The surface this nanobody covers is made mostly of loops, with a few strand residues and a little helix alongside. It presents several glutamates, a stretch of small residues and a patch built around a tryptophan. The target is the ferredoxin component of naphthalene 1,2-dioxygenase/salicylate 5-hydroxylase systems, from Archaea.

Target sequence: MTKFLVDKAVNIPEGKLKNITAAGKEIVIANVKGEYYAINNICTHAGAELHEGVLEGKELICPWHGAKWDVQTGDLIWFPQKLKNQQSYNVLIEGDNVFVEI

Starting nanobody sequence: EVQLLESGGGLVQPGGSLRLSCAASGFTLGFNRMYWVRQAPGKGPEWVSTISAKEGITYYADSVKGRFTISRDNSKNTLYLQMNSLRAEDTAVYYCAKKKGGGPFMDDFYRGQGTLVTVSS

The two are predicted to dock like this:
């Protein structure tokens, strides 16, 4: 696995989302109470970009049809039908920087 | 002016193949995320596939994964959908689409008139 720079931690305040593309993956990073988590940015329901959604605690709410994703695990929290889970990625904090392992 | 023109639909037997084309004008196709969406008679729209801007990262609905392939030819400003192993449930009007603008919710899309795919014995 290789780590990729996301941003400085201060640029992703609590409750904020940051998207990147690295190593052929589109990834959204979320700051949940000072902890950073990463999942695939493309909602498995209809292909919406999750970074355009709403983060409420650990729940990332898809902007199109409101599927709720757990940013810590990539698991589906709520939707009226079953959906494939979002891929999750490890996040590393080194100094002031946030990295994602791909 | 953004325009999208789908073509390549037709009548095909189950197990057959079709290749759909979407000719784009008024924007650079390779710099825009593009979608294939289908609508079966009497049903709402269903997402089929997406290709990302620039890098060309592809995504598929579970119902078509392994059978359909989205691609593009930036020199022709044209999006494609290769459909293999077609089934009766793939019968629909197929549209290529592009978001009109940004926003976190309920985006509007540009789309063409669609091209009808009928899978029947």
């Amino acid at each position: 696995m290789t780590k990729f720079l996301v941003d400085k931690a201060v640029n992703i305040p609590e409750g904020k989302l940051k998207n990147i593309t690295a190593a052929g993956k589109e990834i959204v990073i979320a700051n949940v109470k000072g902890e950073y988590y990463a999942i695939n940015n493309i909602c498995t329901h209809a292909g919406a970009e999750l970074h355009e959604g709403v983060l409420e605690g650990k729940e990332l709410i898809c902007p199109w049809h409101g599927a709720k994703w757990d940013v810590q695990t990539g698991d589906l929290i709520w939707f009226p039908q079953k959906l494939k889970n979002q891929q999750s990625y490890n996040v590393l904090i080194e100094g002031d920087n946030v990295f994602v392992e791909i | 002016e953004v325009q999208l023109l789908e073509s390549g639909g037709g009548l095909v037997q189950p197990g057959g193949s079709l290749r759909l084309s979407c000719a784009a004008s008024g924007f650079t196709l390779g710099f825009n995320r593009m979608y294939w969406v289908r609508q079966a008679p009497g049903k709402g729209p269903e997402w089929v596939s997406t290709i990302s801007a620039k890098e060309g990262i592809t995504y598929y609905a579970d119902s078509v994964k392994g059978r359909f392939t989205i691609s593009r030819d930036n020199s022709k400003n044209t999006l494609y959908l290769q459909m293999n192993s077609l089934r009766a449930e793939d019968t629909a009007v197929y549209y290529c689409a592009k978001k009109k603008g940004g926003g976190p919710f309920m985006d509007d899309f540009y789309r063409g008139q669609g091209t009808l795919v009928t899978v029947s014995s």

Residues are numbered sequentially along each chain, not by an antibody scheme. All structures and binding outcomes here are computed, and none is measured. Each round makes one change to the incumbent, the best design so far.

## Round 1: Gly103Asn

Gly103, in the binder's CDR3, only grazes target Glu52. With Gly103Asn, the design comes out about level in the prediction, and the incumbent stays. The asparagine finds no lasting partner on the target, which may be why it makes little difference.

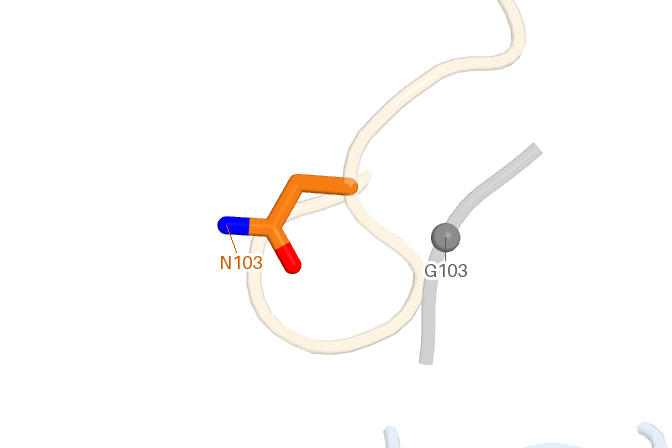
Gly103Asn, with no target residue near enough to draw; close-ups show the old side chain in gray, the new in orange and target residues in blue. Only one of the repeated predictions is pictured each time, with dashes for its possible hydrogen bonds; the text follows the consensus of the predictions, so the two can differ.

## Round 2: Tyr59Arg

Tyr59Arg replaces a CDR2 tyrosine that hydrogen-bonds to target Glu26 and rests against both Glu26 and Ile42. The variant comes out behind in the prediction and is dropped. It has no reliably modelled position on the target. Although arginine complements a glutamate's charge, it probably cannot reproduce the fit of the ring and its hydroxyl.

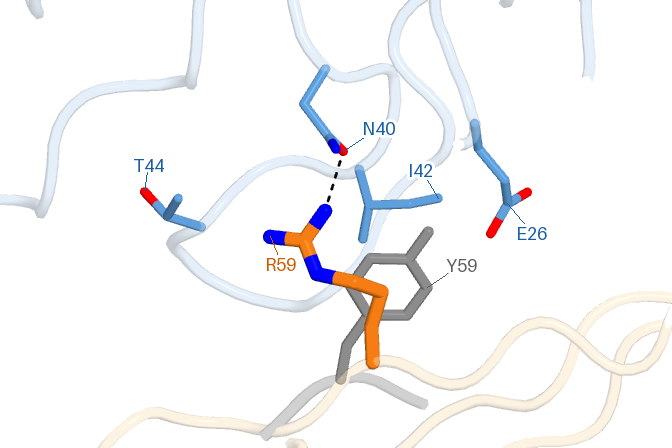
Tyr59Arg beside target Glu26, Asn40, Ile42 and Thr44.

## Round 3: Ser52Pro

Ser52, also in CDR2, lightly brushes target Glu26. The prediction puts Ser52Pro far behind the incumbent, so serine stays. The binding arrangement becomes uncertain, perhaps because proline restricts the backbone and removes hydrogen-bonding groups that shape the loop.

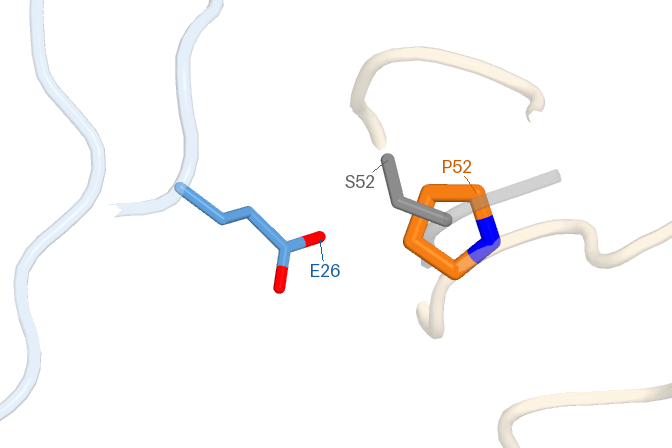
Ser52Pro beside target Glu26.

## Round 4: Phe109Met

In CDR3, Phe109 lies against target Trp64. Phe109Met comes out ahead in the prediction and becomes the incumbent. Methionine itself scarcely reaches Trp64, but binder Phe105 gains contacts with target Trp64 and His65. A flexible, nonpolar chain may leave the loop freer to settle than a rigid ring does.

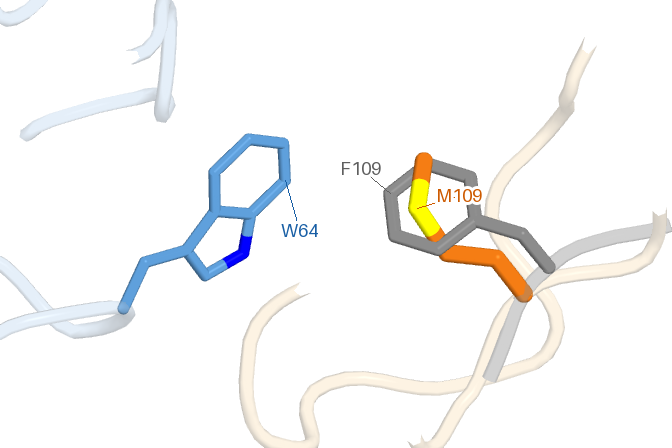
Phe109Met beside target Trp64.

## Round 5: Arg33Lys

Arg33 in CDR1 forms salt bridges with target Glu26 and Glu49 and lies along the latter. Arg33Lys falls far behind in the prediction and is discarded. No dependable complex emerges, suggesting that charge alone is insufficient: arginine's broad guanidinium group can span two carboxylates more readily than lysine's single amine.

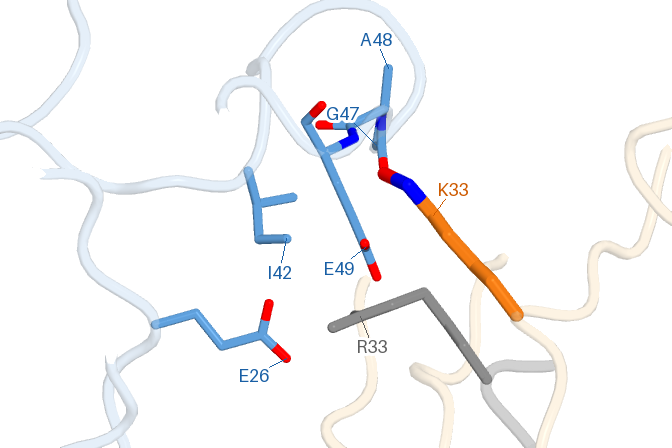
Arg33Lys with target Glu26, Ile42, Gly47, Ala48 and Glu49.

## Round 6: Ile57Ser

Ile57Ser changes a CDR2 residue that sits against target Gly24. In the prediction it comes out far behind, and isoleucine is retained. The variant cannot be placed with confidence. A glycine leaves the target's backbone exposed, and serine is probably too small and polar to cover it.

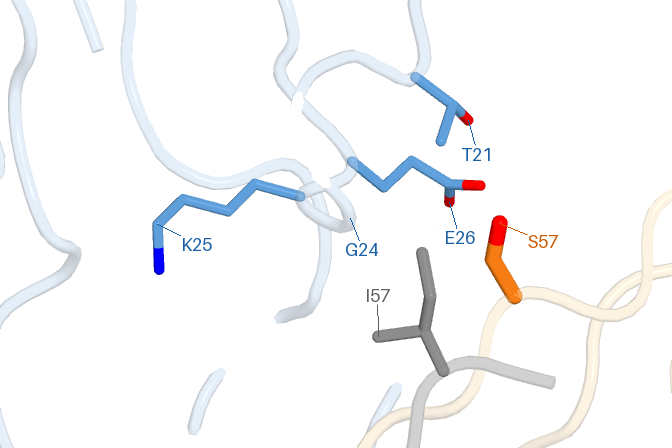
Ile57Ser with target Thr21, Gly24, Lys25 and Glu26.

## Round 7: Met109Gln

The incumbent's Met109 makes only glancing contact with target Trp64. Met109Gln lands far behind in the prediction, leaving methionine in place. The modelled complex is unreliable, but the two side chains are similar in size, so glutamine's polarity is the likely problem beside the tryptophan.

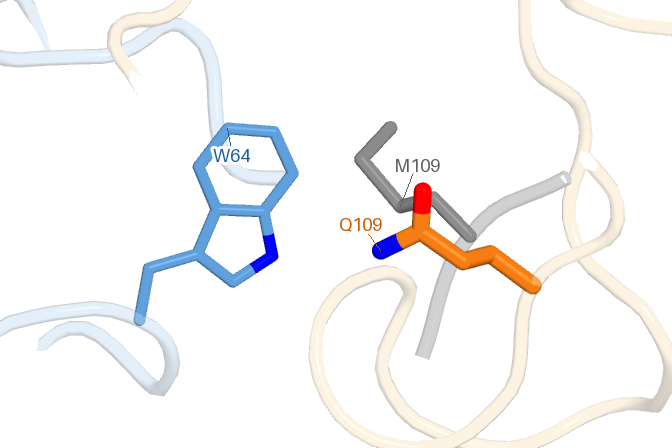
Met109Gln beside target Trp64.

## Round 8: Ser52Tyr

Ser52Tyr puts an aromatic ring where the binder's serine just reaches target Glu26. This design comes out far behind in the prediction and is set aside. It adopts no clear orientation on the target. Tyrosine keeps a hydroxyl, but its bulk may crowd the neighbors that engage Glu26.

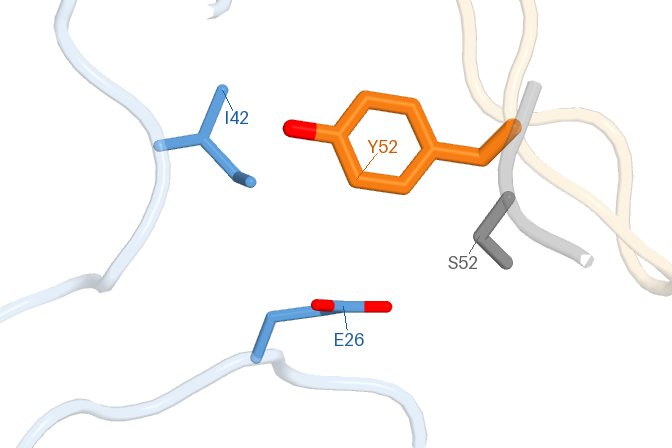
Ser52Tyr with target Glu26 and Ile42.

## Round 9: Ile57Gly

Ile57Gly removes the binder side chain that covers target Gly24. The prediction leaves it far behind, and the incumbent stands. As with serine, no convincing placement results, consistent with a need for nonpolar bulk here. Glycine may also loosen the loop.

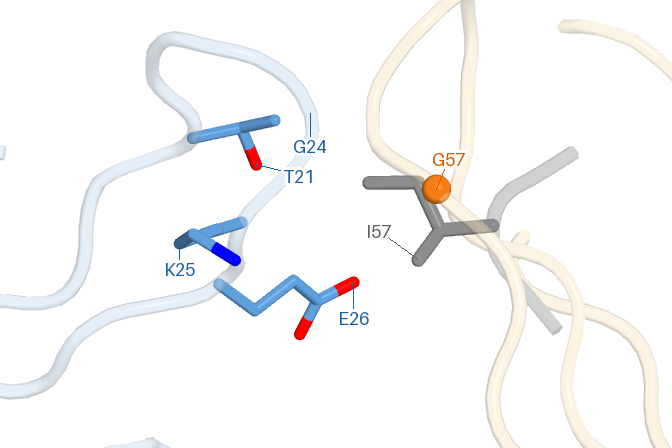
Ile57Gly with target Thr21, Gly24, Lys25 and Glu26.

## Round 10: Ser52Ile

Ser52Ile substitutes a branched, nonpolar residue for the binder serine at the edge of target Glu26. It comes out far behind in the prediction and is not kept. Its contacts cannot be assigned reliably. Proline, tyrosine and isoleucine are all larger than serine, suggesting a tight space or a structural role for the small hydroxyl side chain.

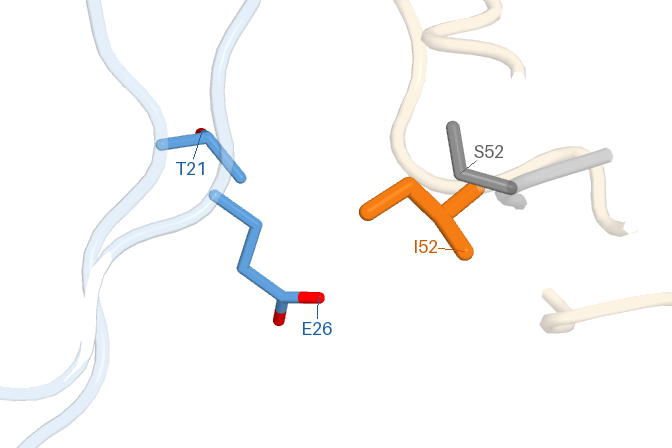
Ser52Ile with target Thr21 and Glu26.

## Round 11: Tyr59Phe

Binder Tyr59 contacts target Ile42 and hydrogen-bonds to Glu26, and Tyr59Phe deletes only its hydroxyl. The result is far behind in the prediction, so tyrosine remains. The complex is no longer well defined, which points to the hydrogen bond as an important anchor.

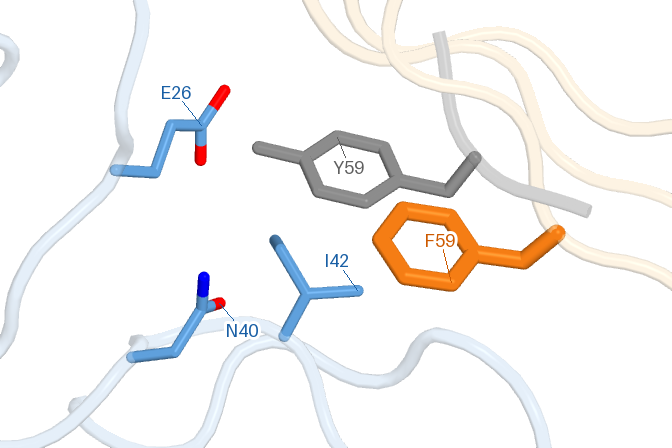
Tyr59Phe with target Glu26, Asn40 and Ile42.

## Round 12: Pro104Asn

Pro104 in CDR3 skims target Trp64. Pro104Asn comes out behind in the prediction, and proline is kept. Asparagine touches Trp64 just as lightly, so the contacts do not explain the result. Proline's rigidity may help hold the loop's shape.

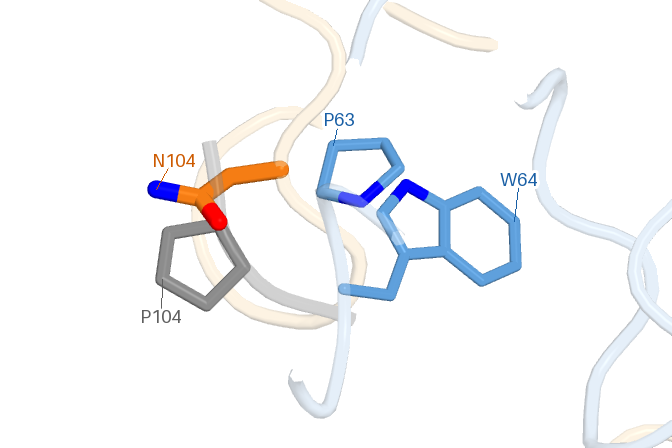
Pro104Asn with target Pro63 and Trp64.

## Round 13: Phe105Val

The incumbent's Phe105 presses against target Trp64 and His65. In the prediction, Phe105Val finishes behind, and the change is dropped. Valine only brushes target Pro63 and Trp64, and is probably too short to replace the ring's broad contact.

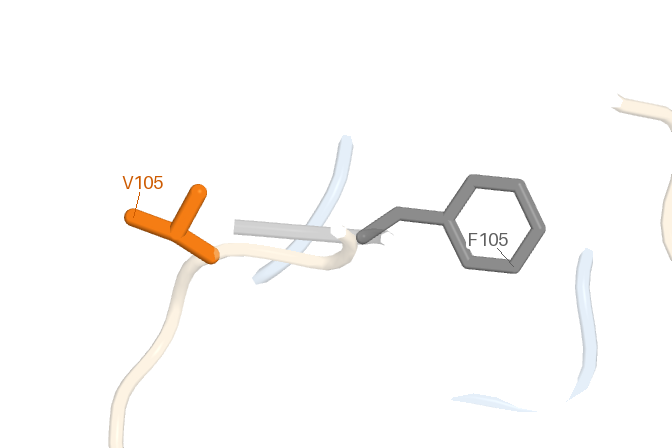
Phe105Val, with the old binder laid onto the new pose and no target residue near enough to draw.

## Round 14: Phe31Asp

Phe31 in CDR1 has no persistent contact with the target. Phe31Asp comes out ahead in the prediction and is carried forward alongside Met109. Aspartate has no steady partner either, so direct contacts offer no explanation. A polar residue may simply suit this part of the loop better.

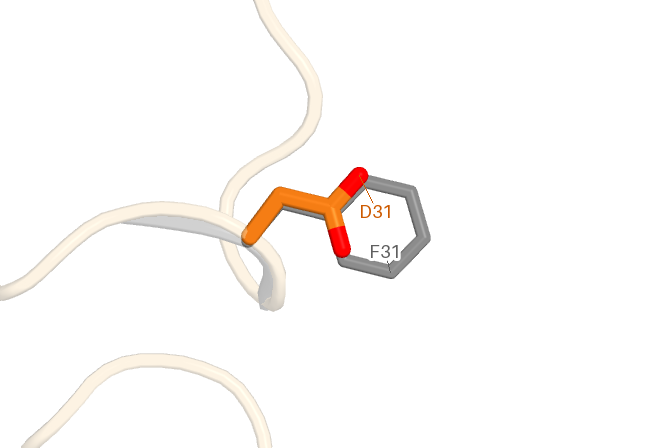
Phe31Asp, with no target residue near enough to draw.

## Round 15: Ile57Phe

In the current incumbent, Ile57 touches target Gly24 and Glu26. Ile57Phe comes out far behind in the prediction and is rejected. The ring keeps both contacts and adds target Thr21, while binder Glu55 loses its contact with Thr21 and binder Met109 settles against Trp64. The larger ring may displace its CDR2 neighbor, so a new contact need not mean a better fit.

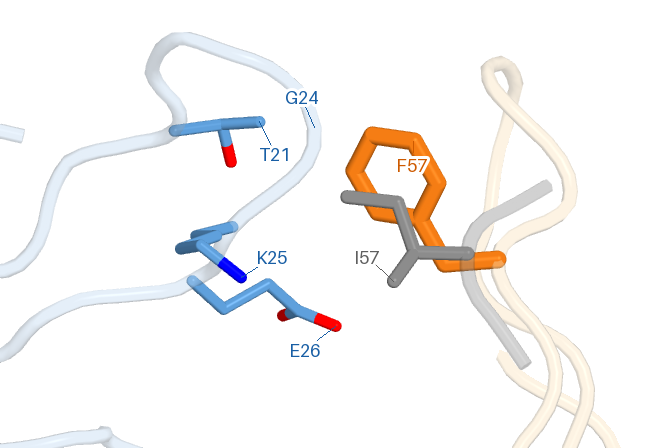
Ile57Phe with target Thr21, Gly24, Lys25 and Glu26.

## Round 16: Met109Leu

Met109Leu changes the binder methionine that grazes target Trp64. The prediction places it ahead, making it the incumbent. Leucine sits against Trp64, as binder Pro104 now does, and binder Tyr35 gains a hydrogen bond to the backbone of target Gly47. Binder Asp108 also approaches target Glu52, a possible repulsion. Leucine plausibly fits because it is nonpolar, smaller than phenylalanine and less flexible than methionine.

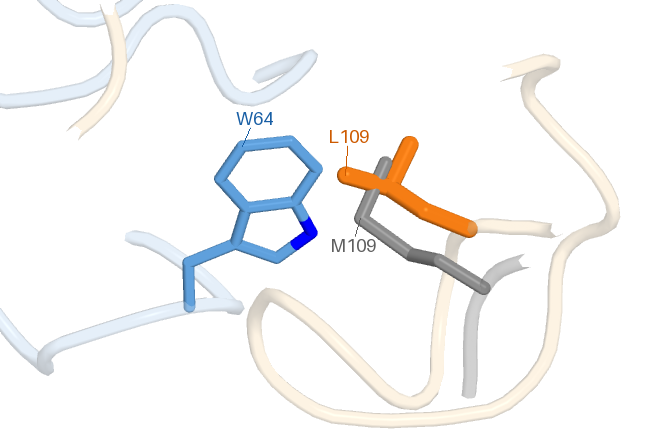
Met109Leu beside target Trp64.

## What the target wants

The best design combines Phe31Asp with Phe109Leu, reached by way of methionine. It comes out far ahead of the starting nanobody in the prediction, with a confidently modelled interface.

Final sequence: EVQLLESGGGLVQPGGSLRLSCAASGFTLGDNRMYWVRQAPGKGPEWVSTISAKEGITYYADSVKGRFTISRDNSKNTLYLQMNSLRAEDTAVYYCAKKKGGGPFMDDLYRGQGTLVTVSS

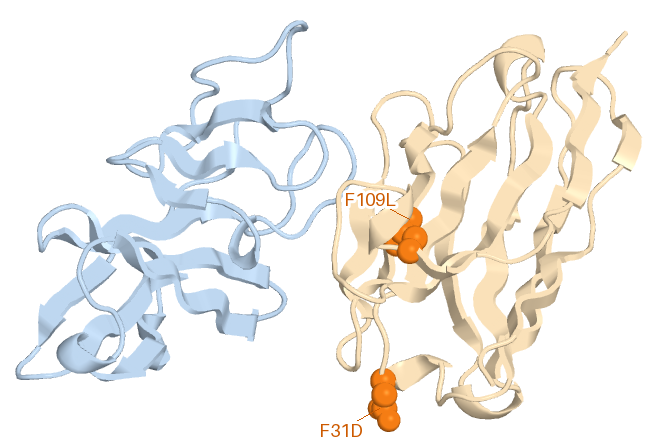
The final complex, with the target in pale blue, the binder in pale orange and the side chains that differ from the start as orange spheres.

Around the target's Glu26 and Glu49, the predictions favor specific polar geometry: arginine at binder position 33 to bridge both, and tyrosine at 59 to hydrogen-bond to Glu26. Even lysine and phenylalanine, their close relatives, fare poorly. Nearby, the predictions favor a small serine at 52 and a medium-sized nonpolar isoleucine at 57.

Around target Trp64, they favor a close nonpolar fit from binder Pro104, Phe105 and Leu109. Binder Tyr35 and Trp47 cover the target loop around Gly47, while binder Lys99 forms salt bridges with target Glu49 and Glu52, and binder Asp62 with target Lys84, although no round tests these four positions. At binder position 31, outside the steady contacts, aspartate is preferred to phenylalanine.

On the binder, the predictions argue against enlarging position 52, shrinking 57 or making it aromatic, trading Pro104 for asparagine, trimming the ring at 105, and placing a polar side chain at 109.